The starting design was a 126-residue nanobody directed at a zinc ribbon domain-containing protein from the Asgard group. Every structure and outcome described here was predicted by computer, and none was measured.

Target sequence: MDCPVCGRPIIENGEYCKYHDEANSNLYSSYEEWKKALPISWIEYLIEVEERKETGKWVKELIEYFRTIKSL

Starting nanobody, numbered sequentially rather than by an antibody scheme: QVQLVESGGGLVQAGGSLRLSCAASGRTSDIFSVGWFRQAPGKEREIVGAINIDPGSTYYADSVRGRVTISRDYAQNTVYLQMNSLKPEDTAVYYCAAISAYSTDTDFREENFAYWGQGTQVTVSS

Computed backbone of the complex, before any changes:
């Protein structure tokens, strides 16, 4: 199976390649920390993270992928 | 608008297994997580477990840990509750519910679930 974001092989029992899997985990963990500091929704969080210069390219690729997918 | 419809309930013998389905339709991108709740006669509704849609992490209540599995099928917009080793005390109406991606509180508490299905009856006989 190929990573839906970039086409690299996916990790065992995963949805993404190792790079996007790590980025996805970091994105979600960071959201948990942001929620401790302010009342922010997932949607608002993704917008804020995407706009930051320091956000890495793999995270930005994931956010763009989330916008283009149509799934549960 | 998000619509949730449960199916798969029914009568099953103690020790048996059953898989419930929660089909989502409408603006399914508005779903952050899906939870399964149950309400037995004369009892308060309680969480059984939940799944964050991305990255797919799950939570299970202690009363069902080890006996249930929550999984998802992106292509079908469906979340499943697989229940094994069923006991008479698992008899209840089972509901699926969802937390909105626009919510600022995503803890798995009943008040945080904005969308609810109508429920499906599960009856476990001895």
């Amino acid at each position: 199976m190929d990573c839906p974001v970039c086409g690299r092989p996916i990790i065992e029992n995963g949805e993404y390649c190792k790079y996007h899997d790590e980025a996805n985990s970091n994105l979600y963990s960071s959201y948990e920390e942001w929620k401790k500091a302010l009342p922010i929704s997932w949607i608002e969080y993704l917008i804020e993270v995407e706009e930051r210069k320091e956000t890495g390219k793999w995270v930005k690729e994931l956010i763009e992928y989330f916008r283009t997918i149509k799934s549960l | 608008q998000v619509q949730l419809v449960e199916s798969g309930g029914g009568l099953v013998q103690a020790g048996g297994s059953l898989r419930l389905s929660c089909a989502a339709s409408g603006r399914t991108s508005d779903i952050f997580s899906v939870g399964w709740f149950r309400q037995a006669p004369g009892k308060e509704r309680e969480i059984v477990g939940a799944i964050n849609i991305d990255p797919g992490s799950t939570y299970y209540a202690d009363s069902v840990r080890g006996r249930v599995t929550i999984s998802r099928d992106y292509a079908q917009n469906t979340v499943y509750l697989q229940m094994n080793s069923l006991k008479p005390e698992d008899t209840a109406v089972y509901y699926c519910a969802a937390i909105s991606a626009y919510s600022t509180d995503t803890d798995f508490r009943e008040e945080n679930f904005a969308y609810w299905g109508q429920g499906t009856q599960v009856t476990v006989s001895s």

The binder's Ala24, Ile31, Ile53, Tyr74 and Asn77 gathered around the target's C-terminal Leu72, while binder Arg72 formed a salt bridge with target Glu15. In CDR1, Phe32 lay against target Tyr31 and Trp42. CDR2 met target Tyr28 through Asn52 and Pro55. In CDR3, Ala101 made backbone hydrogen bonds with target Trp42 and Ile43, and Thr106 hydrogen-bonded to target Lys35. Each mutant was built on the best design so far, the incumbent, and compared with it. All edits were in the binder.

## Mutant 1

T28L, F32G and I53G together underperformed in silico, and no reliable pose emerged. The two glycines removed side chains that had rested on target Tyr31, Trp42 and Leu72. Lost hydrophobic contact was a plausible cause, though no single edit could be blamed.

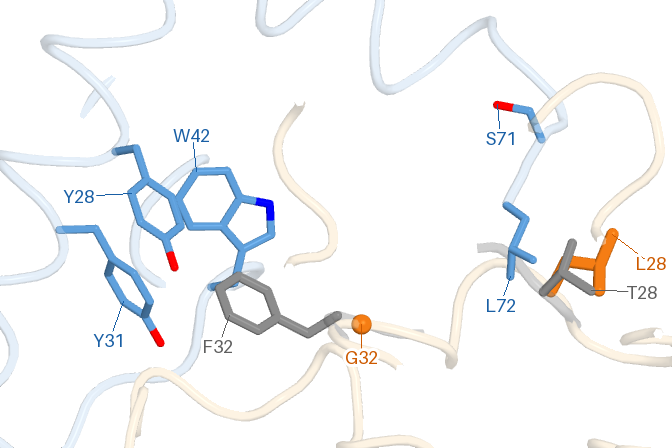
F32G and T28L overlaid on the earlier pose near target Tyr31, Trp42 and Leu72, with old side chains gray, new ones orange and target residues blue. Only one of the repeated predictions is pictured each time, with dashes for its possible hydrogen bonds; only those that persist from model to model count as bonds in the text.

## Mutant 2

With F32V alone, predicted affinity fell. The complex could no longer be modelled with confidence. Valine is hydrophobic but short, and probably could not span target Tyr31 and Trp42 as the phenyl ring had.

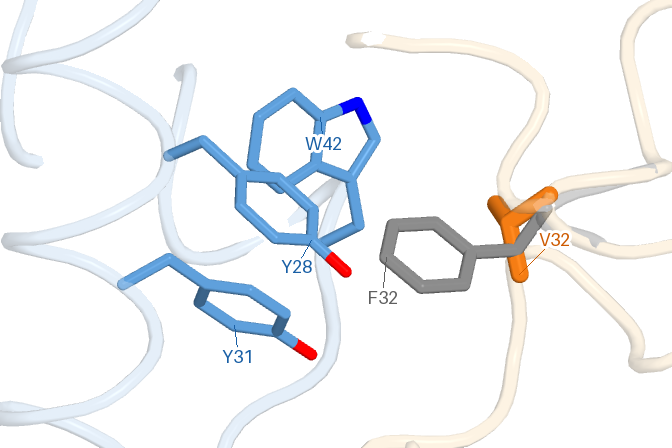
F32V overlaid on the earlier pose, with target Tyr28, Tyr31 and Trp42.

## Mutant 3

D54G was predicted to stabilize the complex and became the incumbent. The CDR2 aspartate had hydrogen-bonded to target Tyr16 and touched Phe66, but it also sat near the negatively charged Glu15. Glycine only grazed target Asn24 and Tyr28, and binder Asn77 lost its hydrogen bond to the target's Leu72 backbone. Relief from charge repulsion or crowding apparently outweighed those losses.

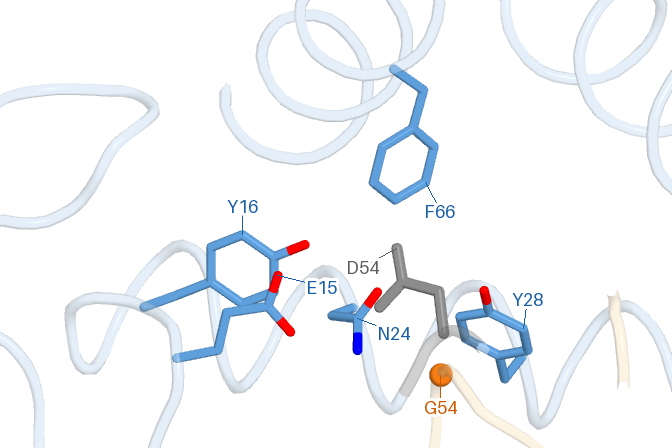
D54G with target Glu15, Tyr16, Asn24, Tyr28 and Phe66.

## Mutant 4

P55G left predicted affinity about level and was not kept. Proline had rested on target Tyr28, which glycine hardly reached, so that contact seemed to be worth little.

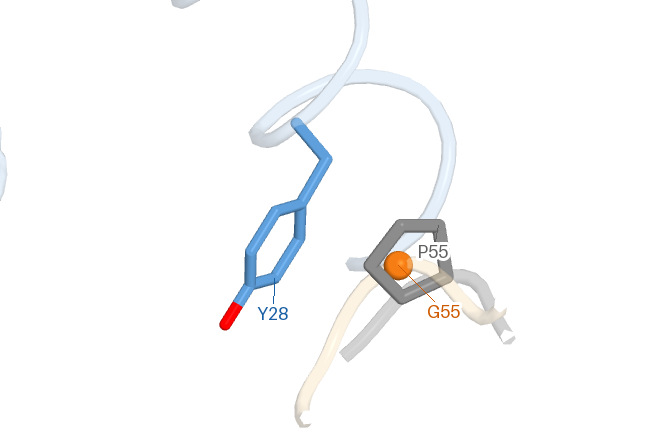
P55G beside target Tyr28.

## Mutant 5

G54Y underperformed the incumbent in silico. The new ring reached target Trp42, Phe66 and Lys70, but binder Tyr74 lost its contact with target Glu15. Fitting a large side chain here may have disturbed the surrounding interface more than the added packing repaid.

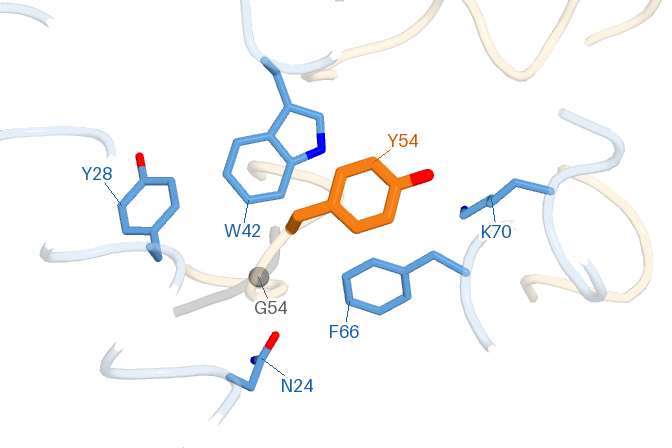
G54Y among target Asn24, Tyr28, Trp42, Phe66 and Lys70.

## Mutant 6

Predicted affinity rose with S29E, T58A, A101V and A114D, and all four were carried forward. The pose shifted. Where Ser29 had skimmed the target's tail, Glu29 lay against target Lys70 and made a backbone hydrogen bond to it. Val101 kept alanine's backbone bonds and packing with target Trp42 and Ile43, while offering more hydrophobic surface. Binder positions 58 and 114 had no lasting target contact before or after. The gain could not be assigned to one edit.

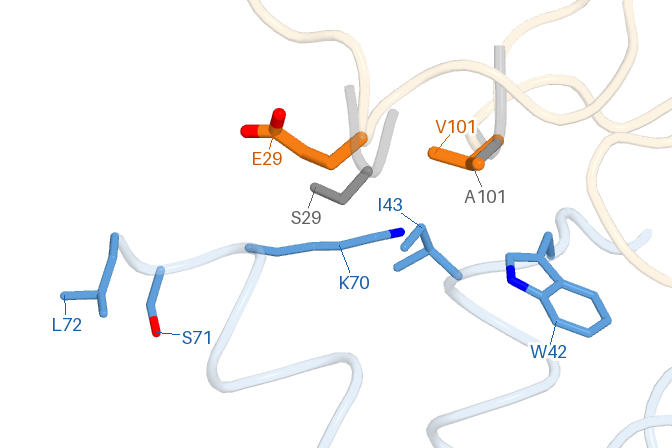
A101V and S29E with target Trp42, Ile43, Lys70, Ser71 and Leu72.

## Mutant 7

S33A, N52I and P55G outperformed in silico, giving a new incumbent. Asn52, by then only brushing target Glu32, became an isoleucine lying on target Tyr28, a reasonable partner for an aromatic face. Gly55 gave up proline's packing on target Asn24 and Tyr28, and position 33 stayed out of contact.

Elsewhere, binder Ile31 and Ile53 gained contact with target Leu72, and Ile53 formed a backbone hydrogen bond to target Tyr28, which binder Phe32 no longer touched. P55G had been neutral on an earlier background, making N52I a tempting explanation, but it was never tested alone.

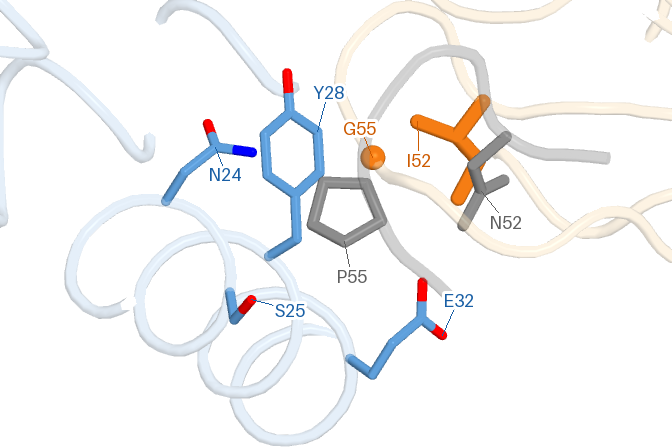
P55G and N52I with target Asn24, Ser25, Tyr28 and Glu32.

## Mutant 8

Predicted affinity fell sharply with E29F, D30E and G54L. No dependable pose remained to inspect. Glu29 had contacted target Lys70, Asp30 had no steady partner, and Gly54 had made a backbone hydrogen bond to target Asn24. Crowding by Leu54 would fit the earlier tyrosine result, although the CDR1 edits may have contributed.

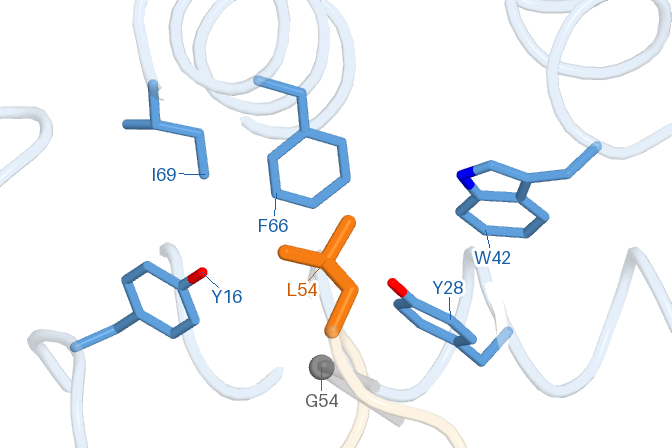
G54L overlaid on the earlier pose, with target Tyr16, Tyr28, Trp42, Phe66 and Ile69.

## Mutant 9

I52Y, I53Y, V101P and Y102F were predicted to destabilize the complex greatly. Tyr52 stayed on target Tyr28 and added a hydrogen bond to Glu32, while Pro101 and Phe102 retained their predecessors' contacts. Tyr53, however, lost isoleucine's hold on target Leu72 and its backbone bond to Tyr28.

Binder Ile31 and Asn77 also lost interactions with target Leu72. Gly54 traded its bond to target Asn24 for bonds to Tyr16 and Tyr28, and Phe32 regained target Tyr28. The loosened grip on the target's terminus looked like the most likely problem.

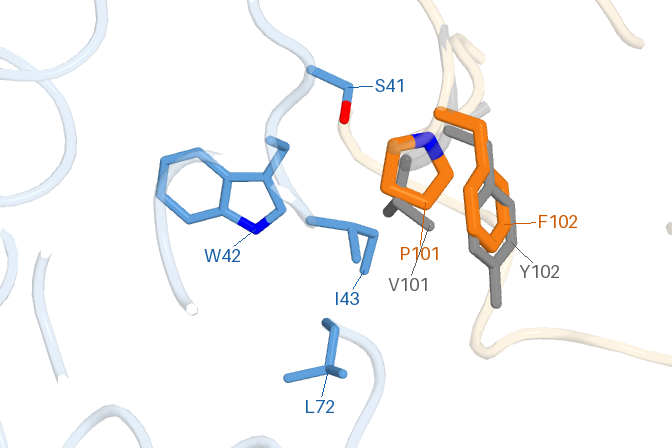
V101P and Y102F with target Ser41, Trp42, Ile43 and Leu72.

## Mutant 10

The combination of E29L, I31L and S103A underperformed badly in silico and yielded no trustworthy pose. Glu29 and Ile31 had contacted target Lys70 and Leu72 respectively, while Ser103 only skirted the target's Trp42 region. Leucine's different branching may have fitted poorly at position 31, but the cause remained unresolved.

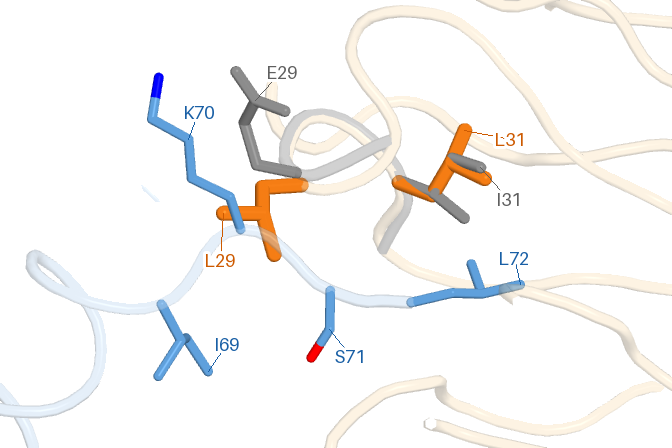
E29L and I31L overlaid on the earlier pose, beside target Ile69, Lys70, Ser71 and Leu72.

## Mutant 11

I53F alone brought a large fall in predicted affinity. Isoleucine had packed against target Leu72 and made a backbone bond to Tyr28, whereas phenylalanine held no steady contact. The binder also lost Ile31's packing and Asn77's hydrogen bond at target Leu72, along with Tyr74's bond to target Glu15. As with Tyr53, an aromatic ring seemed too bulky for the cluster around the terminal leucine.

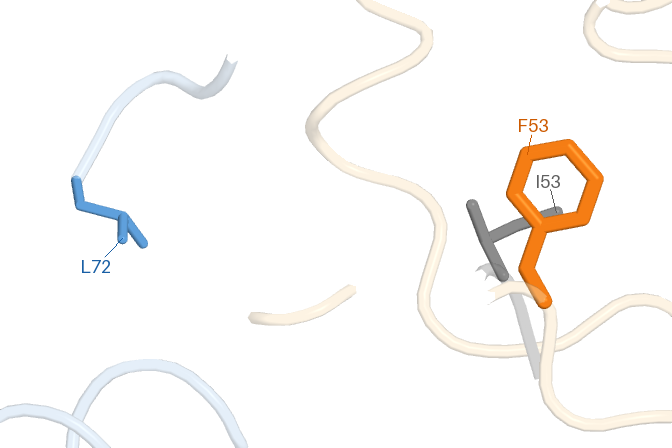
I53F near target Leu72.

## Mutant 12

E29S made no real difference in silico, so the incumbent kept Glu29. Serine contacted target Lys70 just as glutamate had. This suggested that the negative charge mattered little, despite the neighboring lysine.

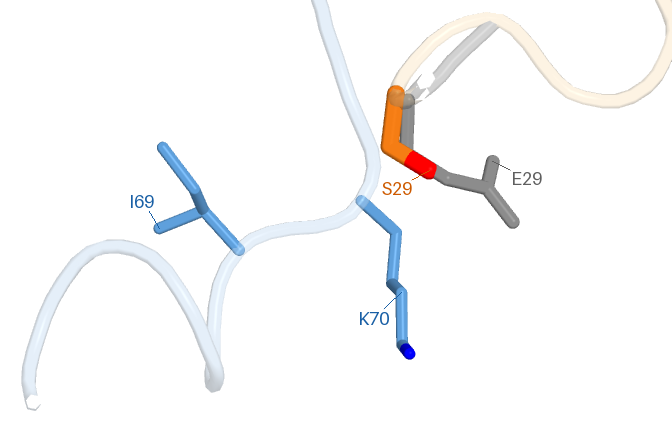
E29S beside target Ile69 and Lys70.

## Mutant 13

F32M, I52F and I53V lowered predicted affinity. Met32 held target Trp42 but lost Tyr31. Phe52 remained on target Tyr28, and Val53 kept target Leu72 but lost the backbone bond to Tyr28. New backbone bonds from Gly54 to target Tyr16 and Tyr28, and packing of Thr104 on target Ser41, did not compensate. The result was consistent with a preference for phenylalanine at 32, without isolating it.

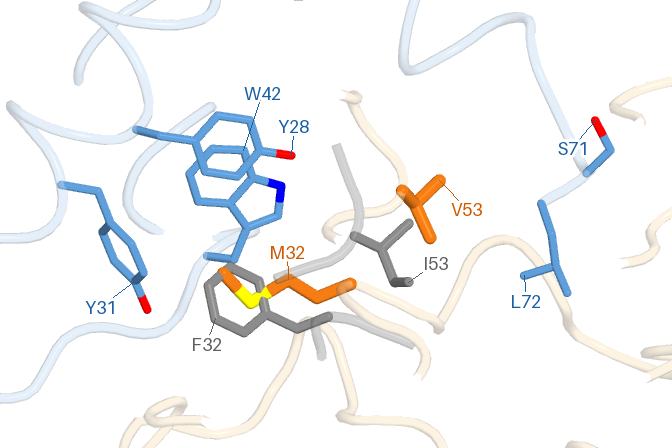
F32M and I53V with target Tyr28, Tyr31, Trp42, Ser71 and Leu72.

## Mutant 14

F32P, G54L, G55P and V101A were predicted to be strongly destabilizing. The binder could not be placed reliably. The last two edits restored starting residues, while the first two removed the ring against target Tyr31 and Trp42 and added bulk where glycine had bonded to target Asn24. Either could plausibly have done damage.

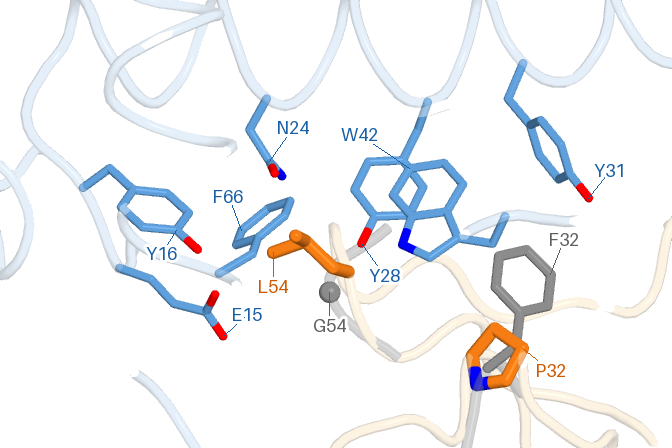
G54L and F32P overlaid on the earlier pose, with target Glu15, Asn24, Tyr28, Tyr31 and Trp42.

## Mutant 15

T28V raised predicted affinity and took over as the incumbent. The CDR1 threonine had made only glancing contact with target Lys70, Ser71 and Leu72, whereas valine settled against Ser71 and Leu72. The two side chains are nearly the same shape, so replacing a hydroxyl with a methyl probably suited the greasy surroundings of the terminal leucine.

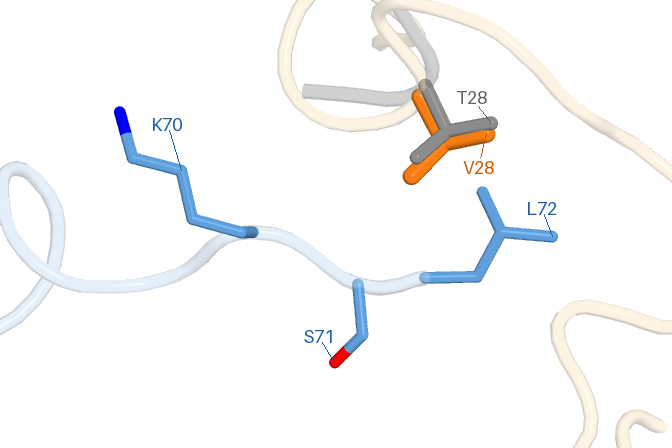
T28V with target Lys70, Ser71 and Leu72.

## Mutant 16

V28T, I52Y and A58T underperformed in silico. Thr28 exchanged valine's packing for a hydrogen bond to the target's Lys70 backbone, and binder Glu29 lost contact with that lysine. Tyr52 stayed on target Tyr28, and Thr58 remained out of contact. CDR2's backbone bonds rearranged: Ile53 lost target Tyr28, Gly54 switched from Asn24 to Tyr16, and Gly55 gained Asn24 and Tyr28. Undoing the preceding valine edit probably explained at least part of the decline.

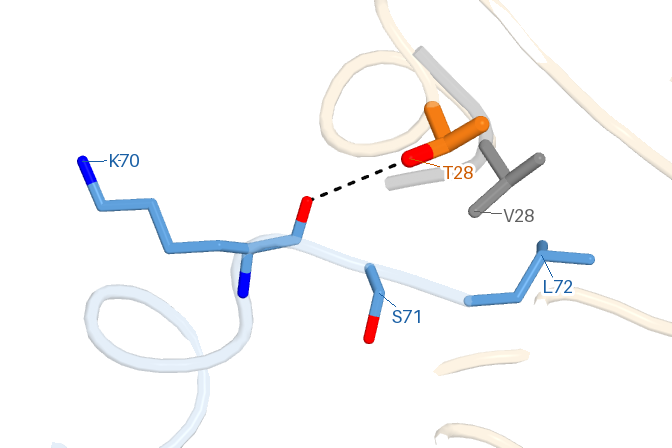
V28T with target Lys70, Ser71 and Leu72.

## Mutant 17

With I31T, I53V, G54S and S103R, predicted affinity dropped steeply. No convincing pose was found. Both isoleucines on target Leu72 had been shrunk, one to a polar residue, while position 54 gained a side chain and a long, charged arginine arrived near target Trp42. Their effects could not be separated.

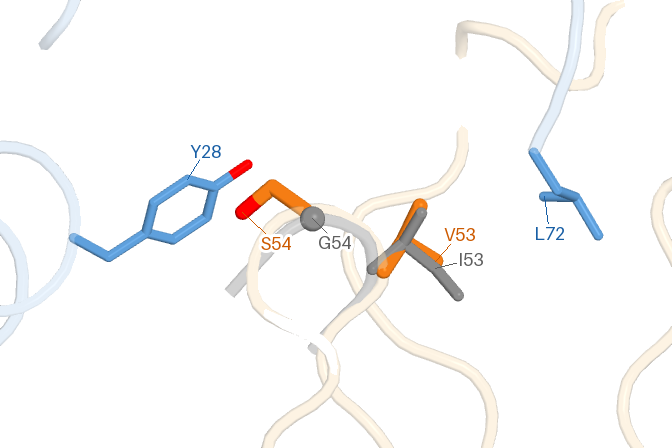
G54S and I53V overlaid on the earlier pose, with target Tyr28 and Leu72.

## Mutant 18

R109D performed about as well as the incumbent in silico and was not retained. Neither residue at this CDR3 position made steady contact with the target, which probably explained why even a charge reversal was tolerated.

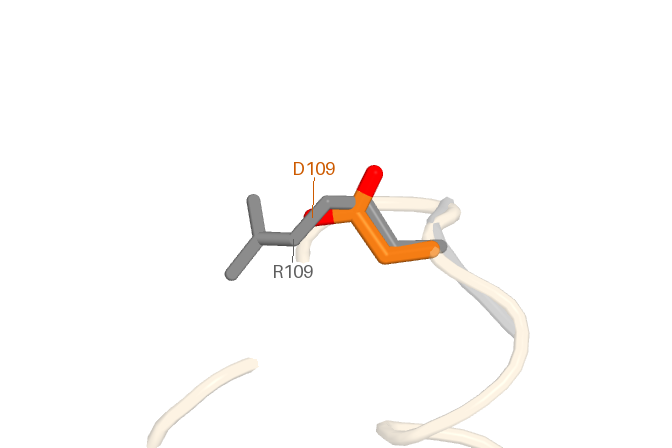
R109D, with no target residue close enough to be drawn.

## Mutant 19

I31F, G54V, G55Q and V101H were predicted to destabilize the complex severely. The pose was too uncertain to read. All four edits added bulk, at positions that had faced target Leu72, Asn24, Tyr28 and the Trp42–Ile43 pair respectively. Overcrowding was a reasonable guess, but no one edit could be singled out.

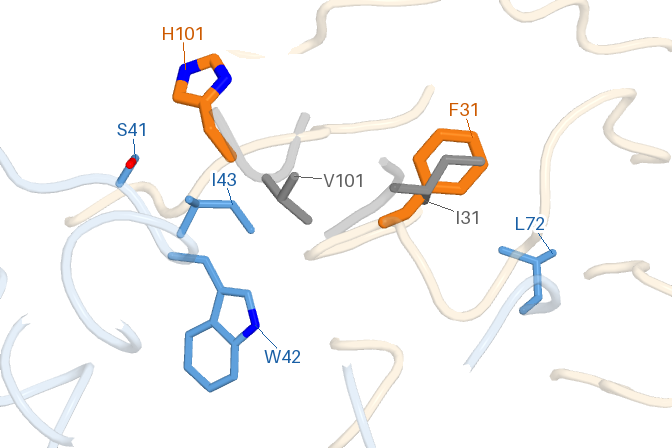
V101H and I31F overlaid on the earlier pose, with target Ser41, Trp42, Ile43 and Leu72.

## The final design and what the target favored

The best design was mutant 15, which far outperformed the start in silico and had a confidently predicted interface. It carried T28V, S29E, S33A, N52I, D54G, P55G, T58A, A101V and A114D.

Final sequence: QVQLVESGGGLVQAGGSLRLSCAASGRVEDIFAVGWFRQAPGKEREIVGAIIIGGGSAYYADSVRGRVTISRDYAQNTVYLQMNSLKPEDTAVYYCAAISVYSTDTDFREENFDYWGQGTQVTVSS

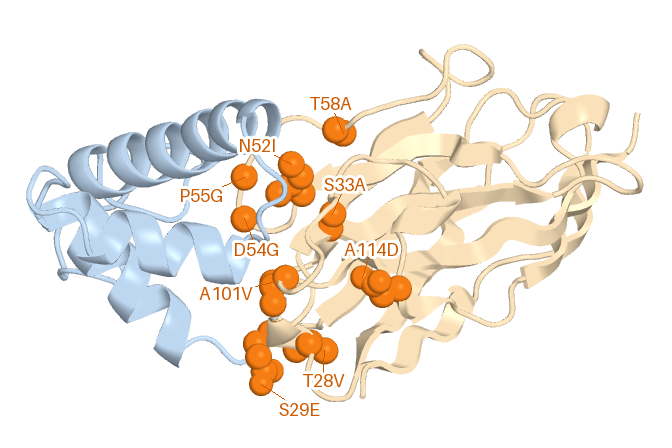
The final complex, with the target pale blue, the binder pale orange and side chains that differ from the start as orange spheres.

The predictions favored enclosing target Leu72 with compact hydrophobic side chains, namely binder Ala24, Val28, Ile31 and Ile53, supported by hydrogen bonds from binder Arg72 and Asn77 to its backbone. They also favored Phe32 across target Tyr31 and Trp42, and glycine at 54, whose backbone bonded to target Asn24. Ile52 on target Tyr28 and Val101, with its backbone bonds to target Trp42 and Ile43, belonged to the best design but were never tested alone. Neither were the salt bridges from binder Arg72 to target Glu15 and from binder Asp107 to target Lys35.

Binder positions 29, 55 and 109 tolerated the single swaps tried. The predictions argued against aromatic rings at 53, replacing the phenylalanine at 32 with something smaller, and putting an acidic or bulky side chain at 54.